The target was a DUF306 domain-containing protein from an unclassified Bdellovibrio, possibly represented here by a single domain. Its binding site lay mostly on beta strands, with contributions from nearby loops and a little helix.

Target sequence: MRILLVALLALSITACEVQDEQKQDDPNNSTLVNETNYDVCGISPAPHTIEGAWMMKQAQGAFKFTTTYVIANGSIQLINECNMNGSKLKATAMAPAAYDSTTVQPLRPAYDEQKIENPNFKMTCEASLTTQRLNYFFDGNCLVLMQPGTNNRITLVPQ

Starting design, a 65-residue minibinder: MKKEKIKLLKTEELIDKDGRKYTKYTYLSKSPRDNIPFSIIKYKDLNKIKLEIFLGFYGKATIEL

Predicted starting complex, target first:
């Protein structure tokens, strides 16, 4: 990955950087991987409400991230956990939220961050609720969130 | 289970507040269920890499190596 990314300046057209399938443990050849077990998204029918705890997992090399939305009682709580070899950070933000059958929206911003630094790396883990409204629907018993006006979407599994 | 594909969305040549030049590569990790951007930042000086990883729609992790 290092060599491919450096070459982009000279070519400006190497947009199709081939993922090396994570075959090597090269720290400079890392790719964001979604590690969420979506096989559970069909075990149960869609719930009747967005209320619940919803989670996804991501990894970048040895860095592991867990994102949880807890939607209940007219509130949304965001919990971001960032972990590297036992160095764990947990950022949590909470706000009142409006939600109906198709949208969810935090009603005010909320922010938290946690930081760690050692000789090998520095990491900042942020939870940053904005008032951006999201569209949602269910894929089986899993929650799909979509950013309006974009193709950006995430899918979260029930906890 | 489908394997994620990454797509380079843009490349930017930028200067930080201290006058240091860096290249920011923005990628979209694309799968049947998710479209999530992330960034790799490389400084022109030796081996300094910064990753910005969005954690869903409401947060990020920033890693400096």
């Amino acid at each position: 990955m290092r060599i491919l990314l450096v070459a982009l300046l000279a070519l400006s057209i190497t947009a199709c950087e081939v993922q090396d399938e994570q075959k090597q443990d090269d720290p400079n050849n890392s790719t964001l991987v979604n590690e969420t077990n979506y096989d559970v998204c069909g075990i149960s029918p869609a719930p009747h409400t967005i209320e619940g705890a919803w989670m996804m997992k991501q990894a970048q090399g040895a860095f592991k991230f867990t994102t949880t939305y807890v939607i209940a009682n007219g509130s949304i709580q965001l919990i971001n956990e960032c972990n590297m070899n036992g160095s764990k950070l947990k950022a949590t933000a909470m706000a009142p939220a409006a939600y109906d059958s198709t949208t969810v929206q935090p009603l005010r911003p909320a922010y938290d961050e946690q930081k760690i630094e050692n000789p090998n790396f520095k990491m900042t883990c942020e939870a940053s609720l904005t008032t951006q409204r999201l569209n949602y629907f269910f894929d089986g018993n899993c929650l799909v969130l979509m950013q309006p006006g974009t193709n950006n979407r995430i899918t979260l599994v029930p906890q | 289970m489908k394997k994620e594909k990454i797509k380079l969305l843009k490349t930017e040549e930028l200067i930080d507040k201290d006058g240091r030049k860096y290249t920011k590569y923005t990628y979209l990790s694309k799968s049947p269920r998710d479209n999530i951007p992330f960034s790799i930042i490389k400084y022109k000086d030796l081996n300094k890499i910064k990753l910005e990883i969005f954690l869903g729609f409401y947060g990020k992790a920033t890693i400096e190596l």

The binder's fifth strand paired with the target's backbone from K122 to S128, while its third strand met target R153 and T155. All structures and binding outcomes below were predicted by computation, not measured. Each step mutated the working design, meaning the best one so far, and was compared with it.

## Step 1: D34N

Binder D34, in the third strand, hydrogen-bonded to target N34, Y38 and the T155 backbone, and rested against I154. D34N was predicted to strengthen binding and was kept. The amide retained the Y38 and T155 bonds, and a shift in pose gave binder Y58 a backbone bond to target N80. A neutral side chain may have suited this spot better than a carboxylate.

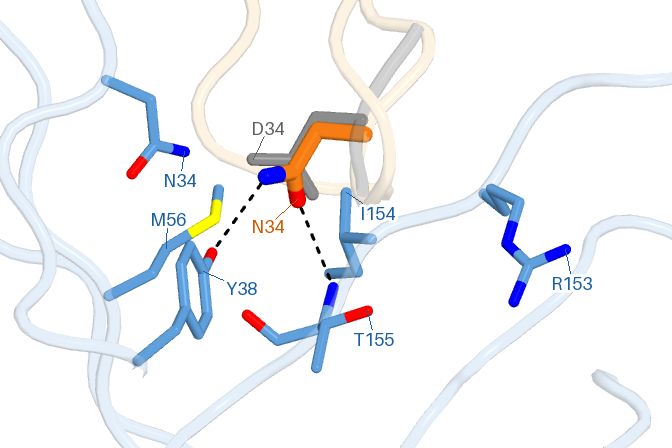
D34N near target N34, Y38 and T155, with the old side chain gray, the new one orange and target residues blue. In every panel, a dashed line is a polar contact in that particular model; some don't hold up in repeat predictions, and the text doesn't count them.

## Step 2: N34R and L55T

N34R replaced the amide bonded to target Y38 and T155, and L55T replaced a fourth-strand leucine lying against target F65 and N80. The pair came out behind in the prediction and was dropped. The arginine reached target L32, N34, M56 and Q58 instead, while the threonine found no lasting partner. Losing either the amide's bonds or the leucine's hydrophobic contact could explain the decline.

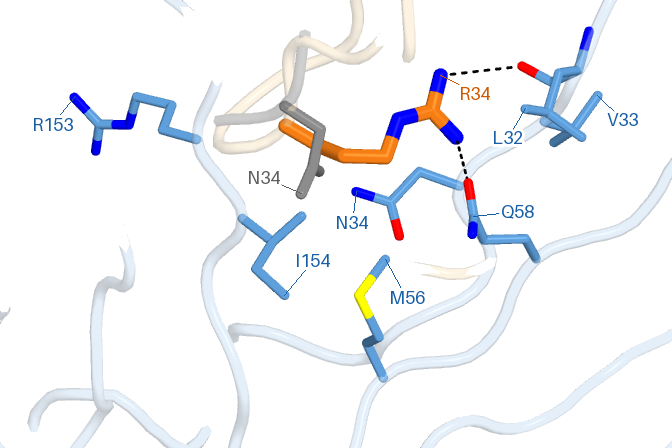
N34R beside target L32, N34, M56 and Q58.

## Step 3: L9R, Y25H and G59P

L9R and Y25H altered strand residues without stable target contacts, while G59P replaced a fifth-strand glycine that grazed target N80, E126 and S128. The modelled interaction got weaker, so none was kept. Proline settled against target T67 and N80, but the binder's fourth strand lost contacts with target Q58, Q60 and N80. The rigid ring may have disturbed how the strands sat.

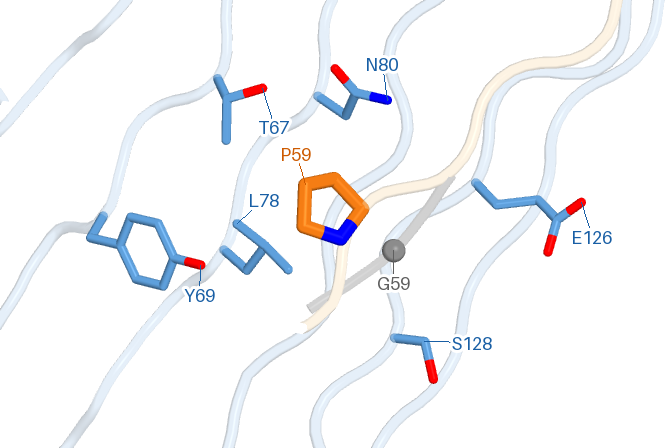
G59P among target T67, N80, E126 and S128.

## Step 4: N35I and N47P

N35I changed a third-strand residue bonded to the backbone of target N151 and R153; N47P changed a loop residue with no regular partner. Together they were predicted to be advantageous and entered the working design. Isoleucine preserved the R153 pairing and lay against target N151 and N152, while proline stayed unengaged. Better packing or a stiffer loop could have been responsible.

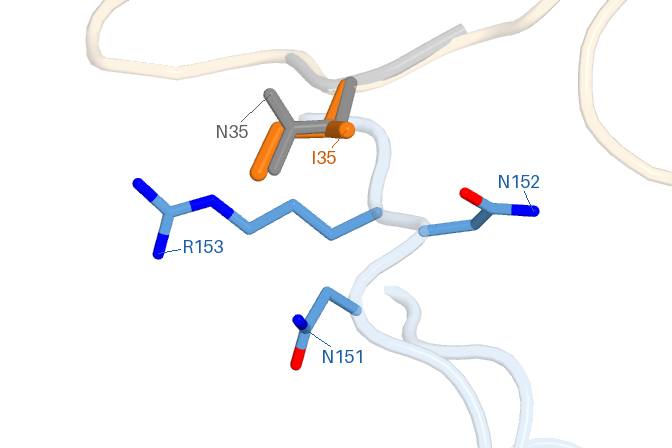
N35I next to target N151, N152 and R153.

## Step 5: N34H and I35W

N34H removed the amide bonded to target Y38 and T155, and I35W enlarged the side chain touching target N151 and N152. Predicted binding weakened, and both were discarded. Histidine gave up the amide's bonds for contacts with target N34, M56 and I154; tryptophan held N152 and R153 but lost N151. As with arginine, a larger residue at position 34 seemed unable to keep the Y38 bond.

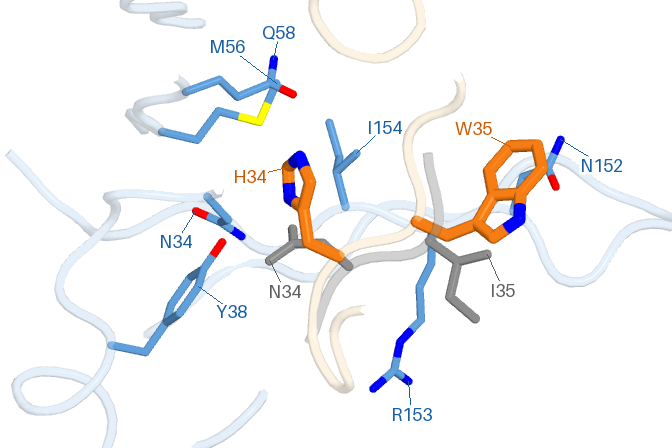
N34H and I35W with target N34, Y38, M56, N152 and I154.

## Step 6: Y25L and P37F

Y25L removed a second-strand tyrosine that now touched target P27, and P37F replaced a third-strand proline that brushed target N152. This combination came out ahead in the prediction and was carried forward. Leucine made no lasting contact, but phenylalanine leaned on target N152, and binder I36 moved from target I154 to L32 and Q58. Removing proline may have let the strand settle better, though neither mutation was tested alone.

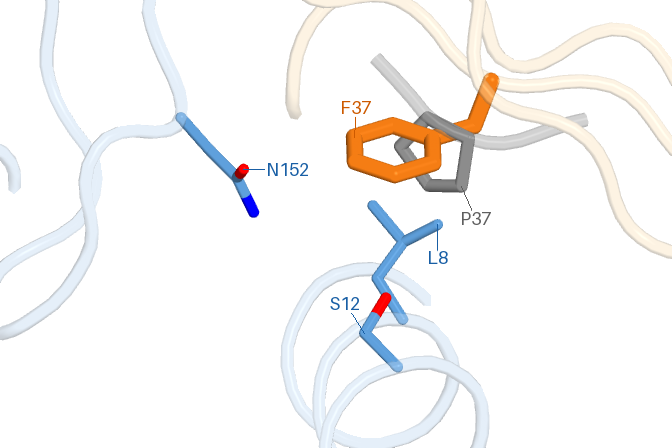
P37F with target L8, S12 and N152.

## Step 7: L9M and I63V

L9M altered a first-strand leucine that skimmed target S12 and V18, and I63V shortened a fifth-strand residue resting on target F63 and M123. The mutations were predicted to weaken binding and were left out. Methionine had no stable partner, and valine touched the same residues as isoleucine. It perhaps filled that hydrophobic patch less well, but the contacts offered no clear explanation.

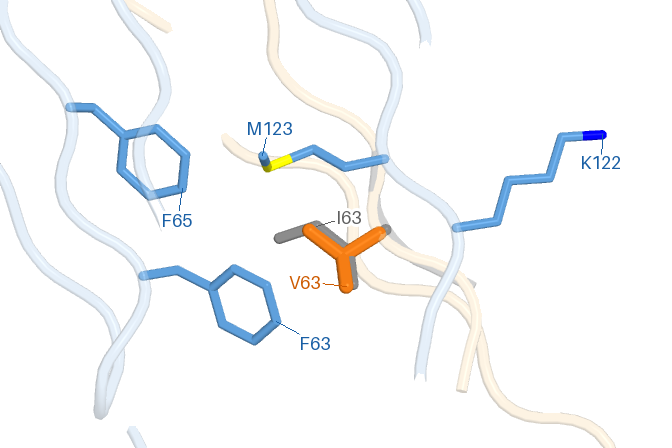
I63V near target F63, F65 and M123.

## Step 8: I35S, F37K and L55P

I35S changed the residue paired with target R153, F37K removed the ring on target N152, and L55P replaced the leucine on target F65 and N80. The variant fell behind in the prediction and was set aside. Serine kept the pairing, lysine disengaged, and proline made only glancing contacts. Backbone bonds to target Q58 and S128 also disappeared, plausibly because proline, lacking an amide hydrogen, distorted the fourth strand.

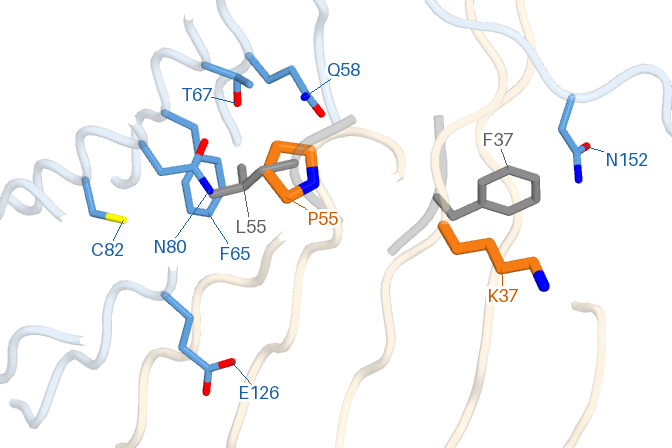
L55P and F37K with target Q58, F65, N80 and N152.

## Step 9: L9G, F37Y and A61I

L9G removed the leucine near target S12 and V18, F37Y added a hydroxyl to the ring on target N152, and A61I enlarged a fifth-strand alanine facing target F65. The modelled interaction got much weaker, and all three were rejected. Glycine was unengaged, tyrosine left target N152, and isoleucine touched target F65, C82 and M123. Crowding at position 61 or a first strand loosened by glycine might have contributed.

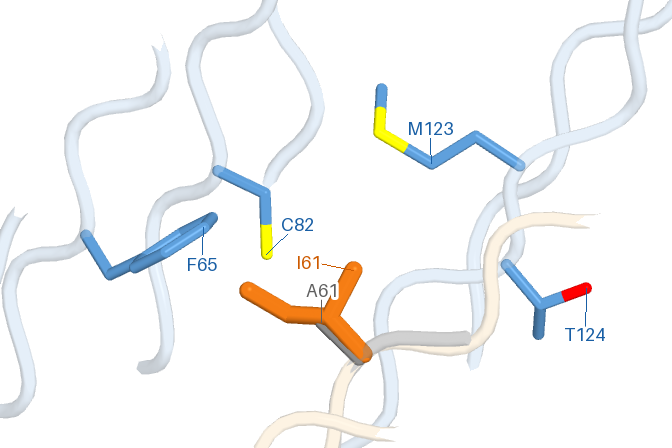
A61I beside target F65, C82 and M123.

## Step 10: I15K, F57G and K60P

I15K changed a first-strand residue without a steady partner. F57G removed a loop ring nestled among target L134, L145, M146, Q147 and N152 to I154, and K60P replaced a residue paired with target E126. The set was predicted to be severely damaging and was not retained. Lysine remained unengaged, while glycine and proline only grazed the target. Emptying the pocket and breaking the strand pairing were both likely costs.

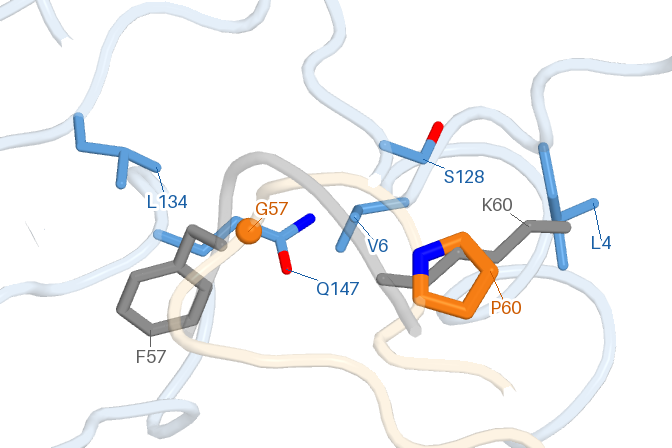
F57G and K60P near target S128, L134 and Q147, with the old binder overlaid on the new pose.

## Step 11: L25Y and Y58F

L25Y restored tyrosine where leucine had no stable contact. Y58F removed the hydroxyl from a fifth-strand ring that lay among target Y69, L78, P106, L129 and L134 and bonded to the Q132 backbone. Binding was predicted to weaken, leaving the working design unchanged. The tyrosine touched target P27 and N28; phenylalanine stayed in the pocket but lost the Q132 bond and the backbone pairing with target S128. The hydroxyl may therefore have helped position this strand.

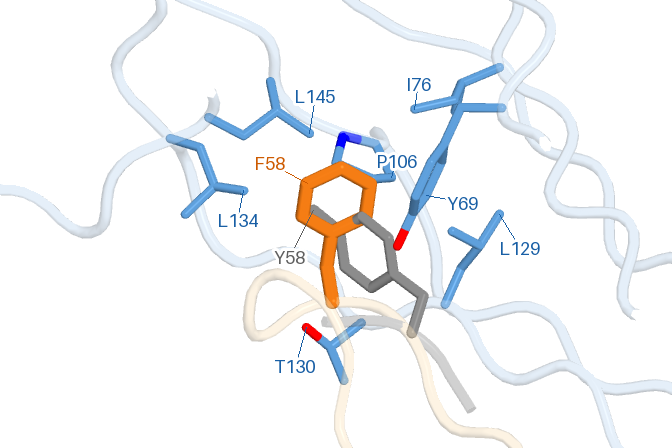
Y58F among target Y69, P106, L129 and L134.

## Step 12: E4Y, L25Y and S29V

E4Y changed a loop residue touching target V33 and bonded to the target's N34 backbone. L25Y again replaced the unengaged leucine, and S29V removed a second-strand serine bonded to the target's L32 backbone. The modelled interaction got stronger, and all three were adopted. Binder Y4 kept the glutamate's contacts, Y25 had no lasting partner, and V29 brushed target T31 and L32. The pose shifted, but these contacts did not explain the gain.

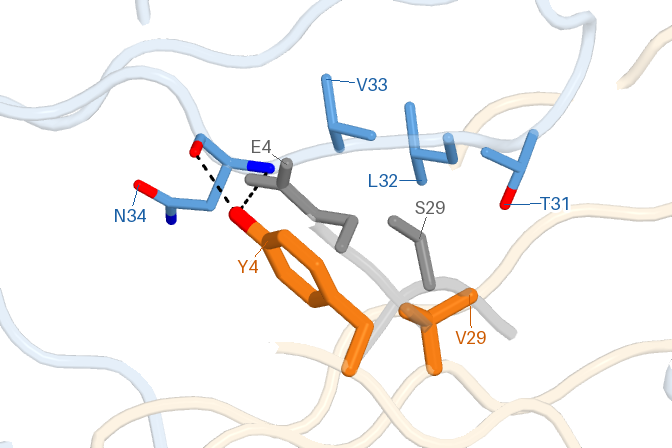
E4Y and S29V along target T31, L32, V33 and N34.

## Step 13: L51I

L51I swapped a fourth-strand leucine, lightly touching target Q60, for its isomer. It was predicted to be tolerated, with binding about level, and leucine stayed. Isoleucine sat more firmly against Q60, a contact that apparently added little.

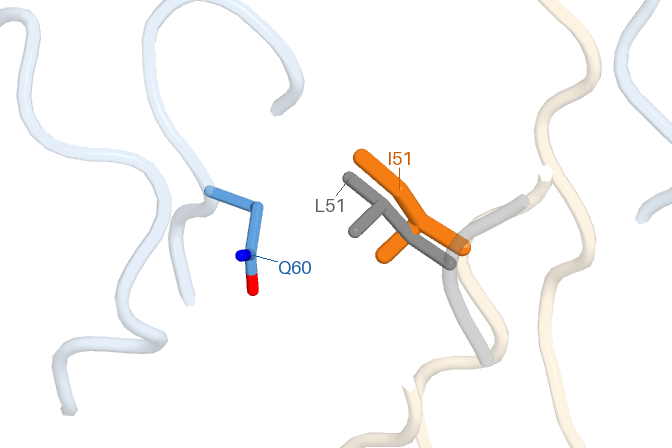
L51I next to target Q60.

## Step 14: F38I and Y58S

F38I replaced a third-strand ring lying on target L32 and Q60, and Y58S removed the ring among target Y69, P106, L129 and L134. The prediction put this pair behind, so it was dropped. Isoleucine scarcely reached target Q60. Serine bonded to target Y69 and kept its backbone bonds, but lost P106, L129, Q132 and L134. Both smaller side chains probably buried less hydrophobic surface.

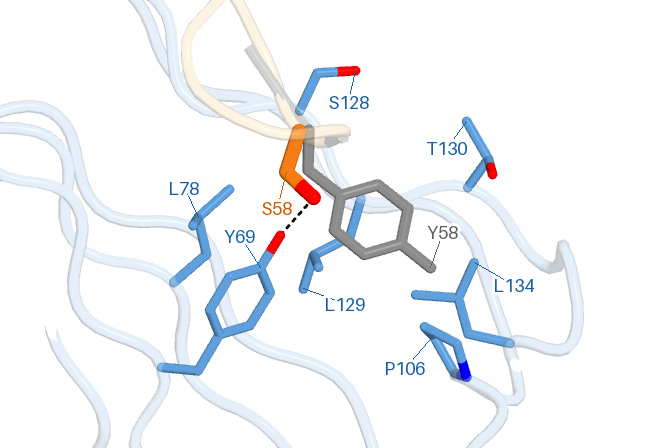
Y58S with target Y69, L78, P106 and L129.

## Step 15: L51F, F57Y and I63V

L51F enlarged the residue near target Q60, F57Y added a hydroxyl to the ring enclosed by target L134, L145 and I154, and I63V trimmed the residue on target F63 and M123. Predicted binding weakened sharply, and none was kept. The complex could not be modelled with confidence, leaving the new contacts unknown. The pocket may have had no room for a hydroxyl, but that mutation was not isolated.

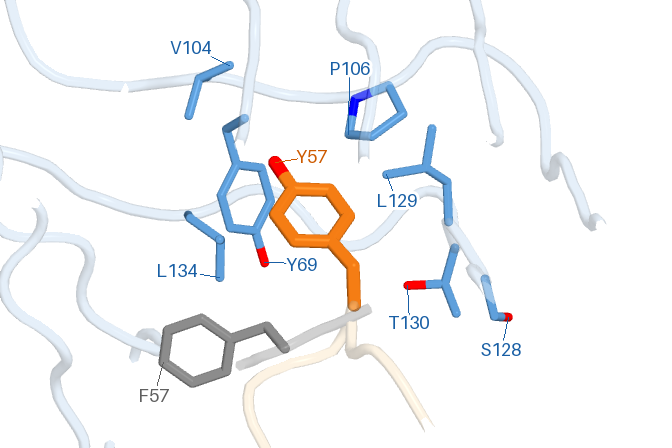
F57Y with target Y69, P106, L129 and L134.

## Step 16: P32E and T62I

P32E altered a loop proline with no stable contact, and T62I changed a fifth-strand residue paired with target T124. The modelled interaction was essentially unchanged, and neither was adopted. Glutamate found no partner and isoleucine preserved the pairing, presumably because it depended on the backbone alone.

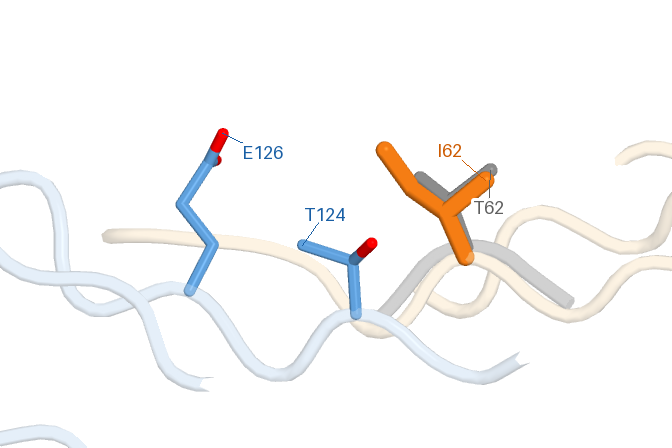
T62I beside target T124 and E126.

## Step 17: F54L

Binder F54, in the fourth strand, met the target only through a backbone bond to Q58. F54L was predicted to be highly damaging and was rejected. The bond survived in a shifted pose, so this residue's contacts did not account for the loss. The ring may have supported the binder's own fold.

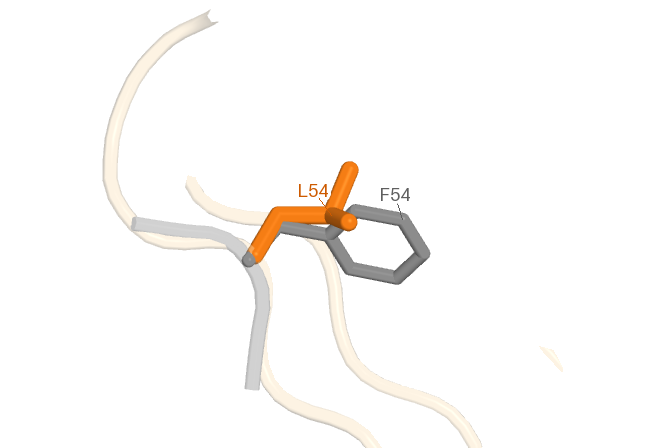
F54L, with no target residue near enough to be drawn.

## The resulting design

The best design emerged from step 12: MKKYKIKLLKTEELIDKDGRKYTKYTYLVKSPRNIIFFSIIKYKDLPKIKLEIFLGFYGKATIEL

It carried E4Y, S29V, D34N, N35I, P37F and N47P, with position 25 back at tyrosine. It came out far ahead of the start in the prediction, with a confidently modelled interface.

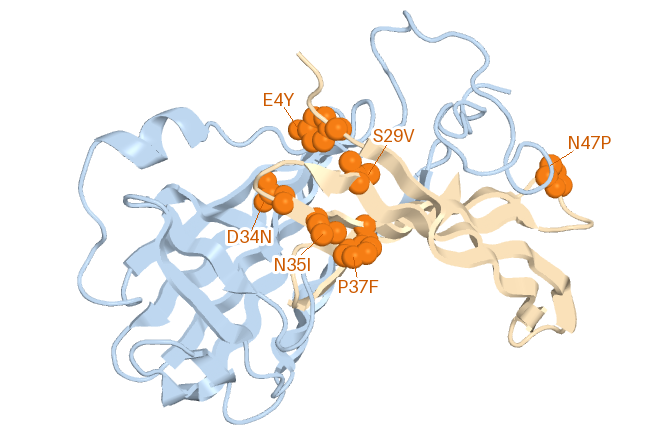
The whole final complex, with the target pale blue, the binder pale orange and side chains that differ from the start as orange spheres.

## What the target wanted

The predictions favored two neighbouring aromatic anchors on the binder: F57 in the pocket around target L134, L145 and I154, and Y58 against target Y69, P106 and L129, bonded to the Q132 backbone. Binder positions 58, 60, 62 and 64 supplied backbone pairing, while hydrophobic I53, L55, I63 and the small A61 covered target F63, F65 and M123.

Around the binder's third strand, the favored arrangement had R33 in a salt bridge with target D139, a neutral amide at 34 bonded to target Y38, and hydrophobic residues from 35 to 38.

The predictions argued against proline at binder positions 55, 59 and 60, extra bulk at 34 and 61, altering either anchor, and shrinking F54, even though its ring made no steady target contact. Only the preferences for asparagine over aspartate at 34 and phenylalanine over leucine at 54 came from single mutations; the rest were inferred from combined mutations and modelled contacts.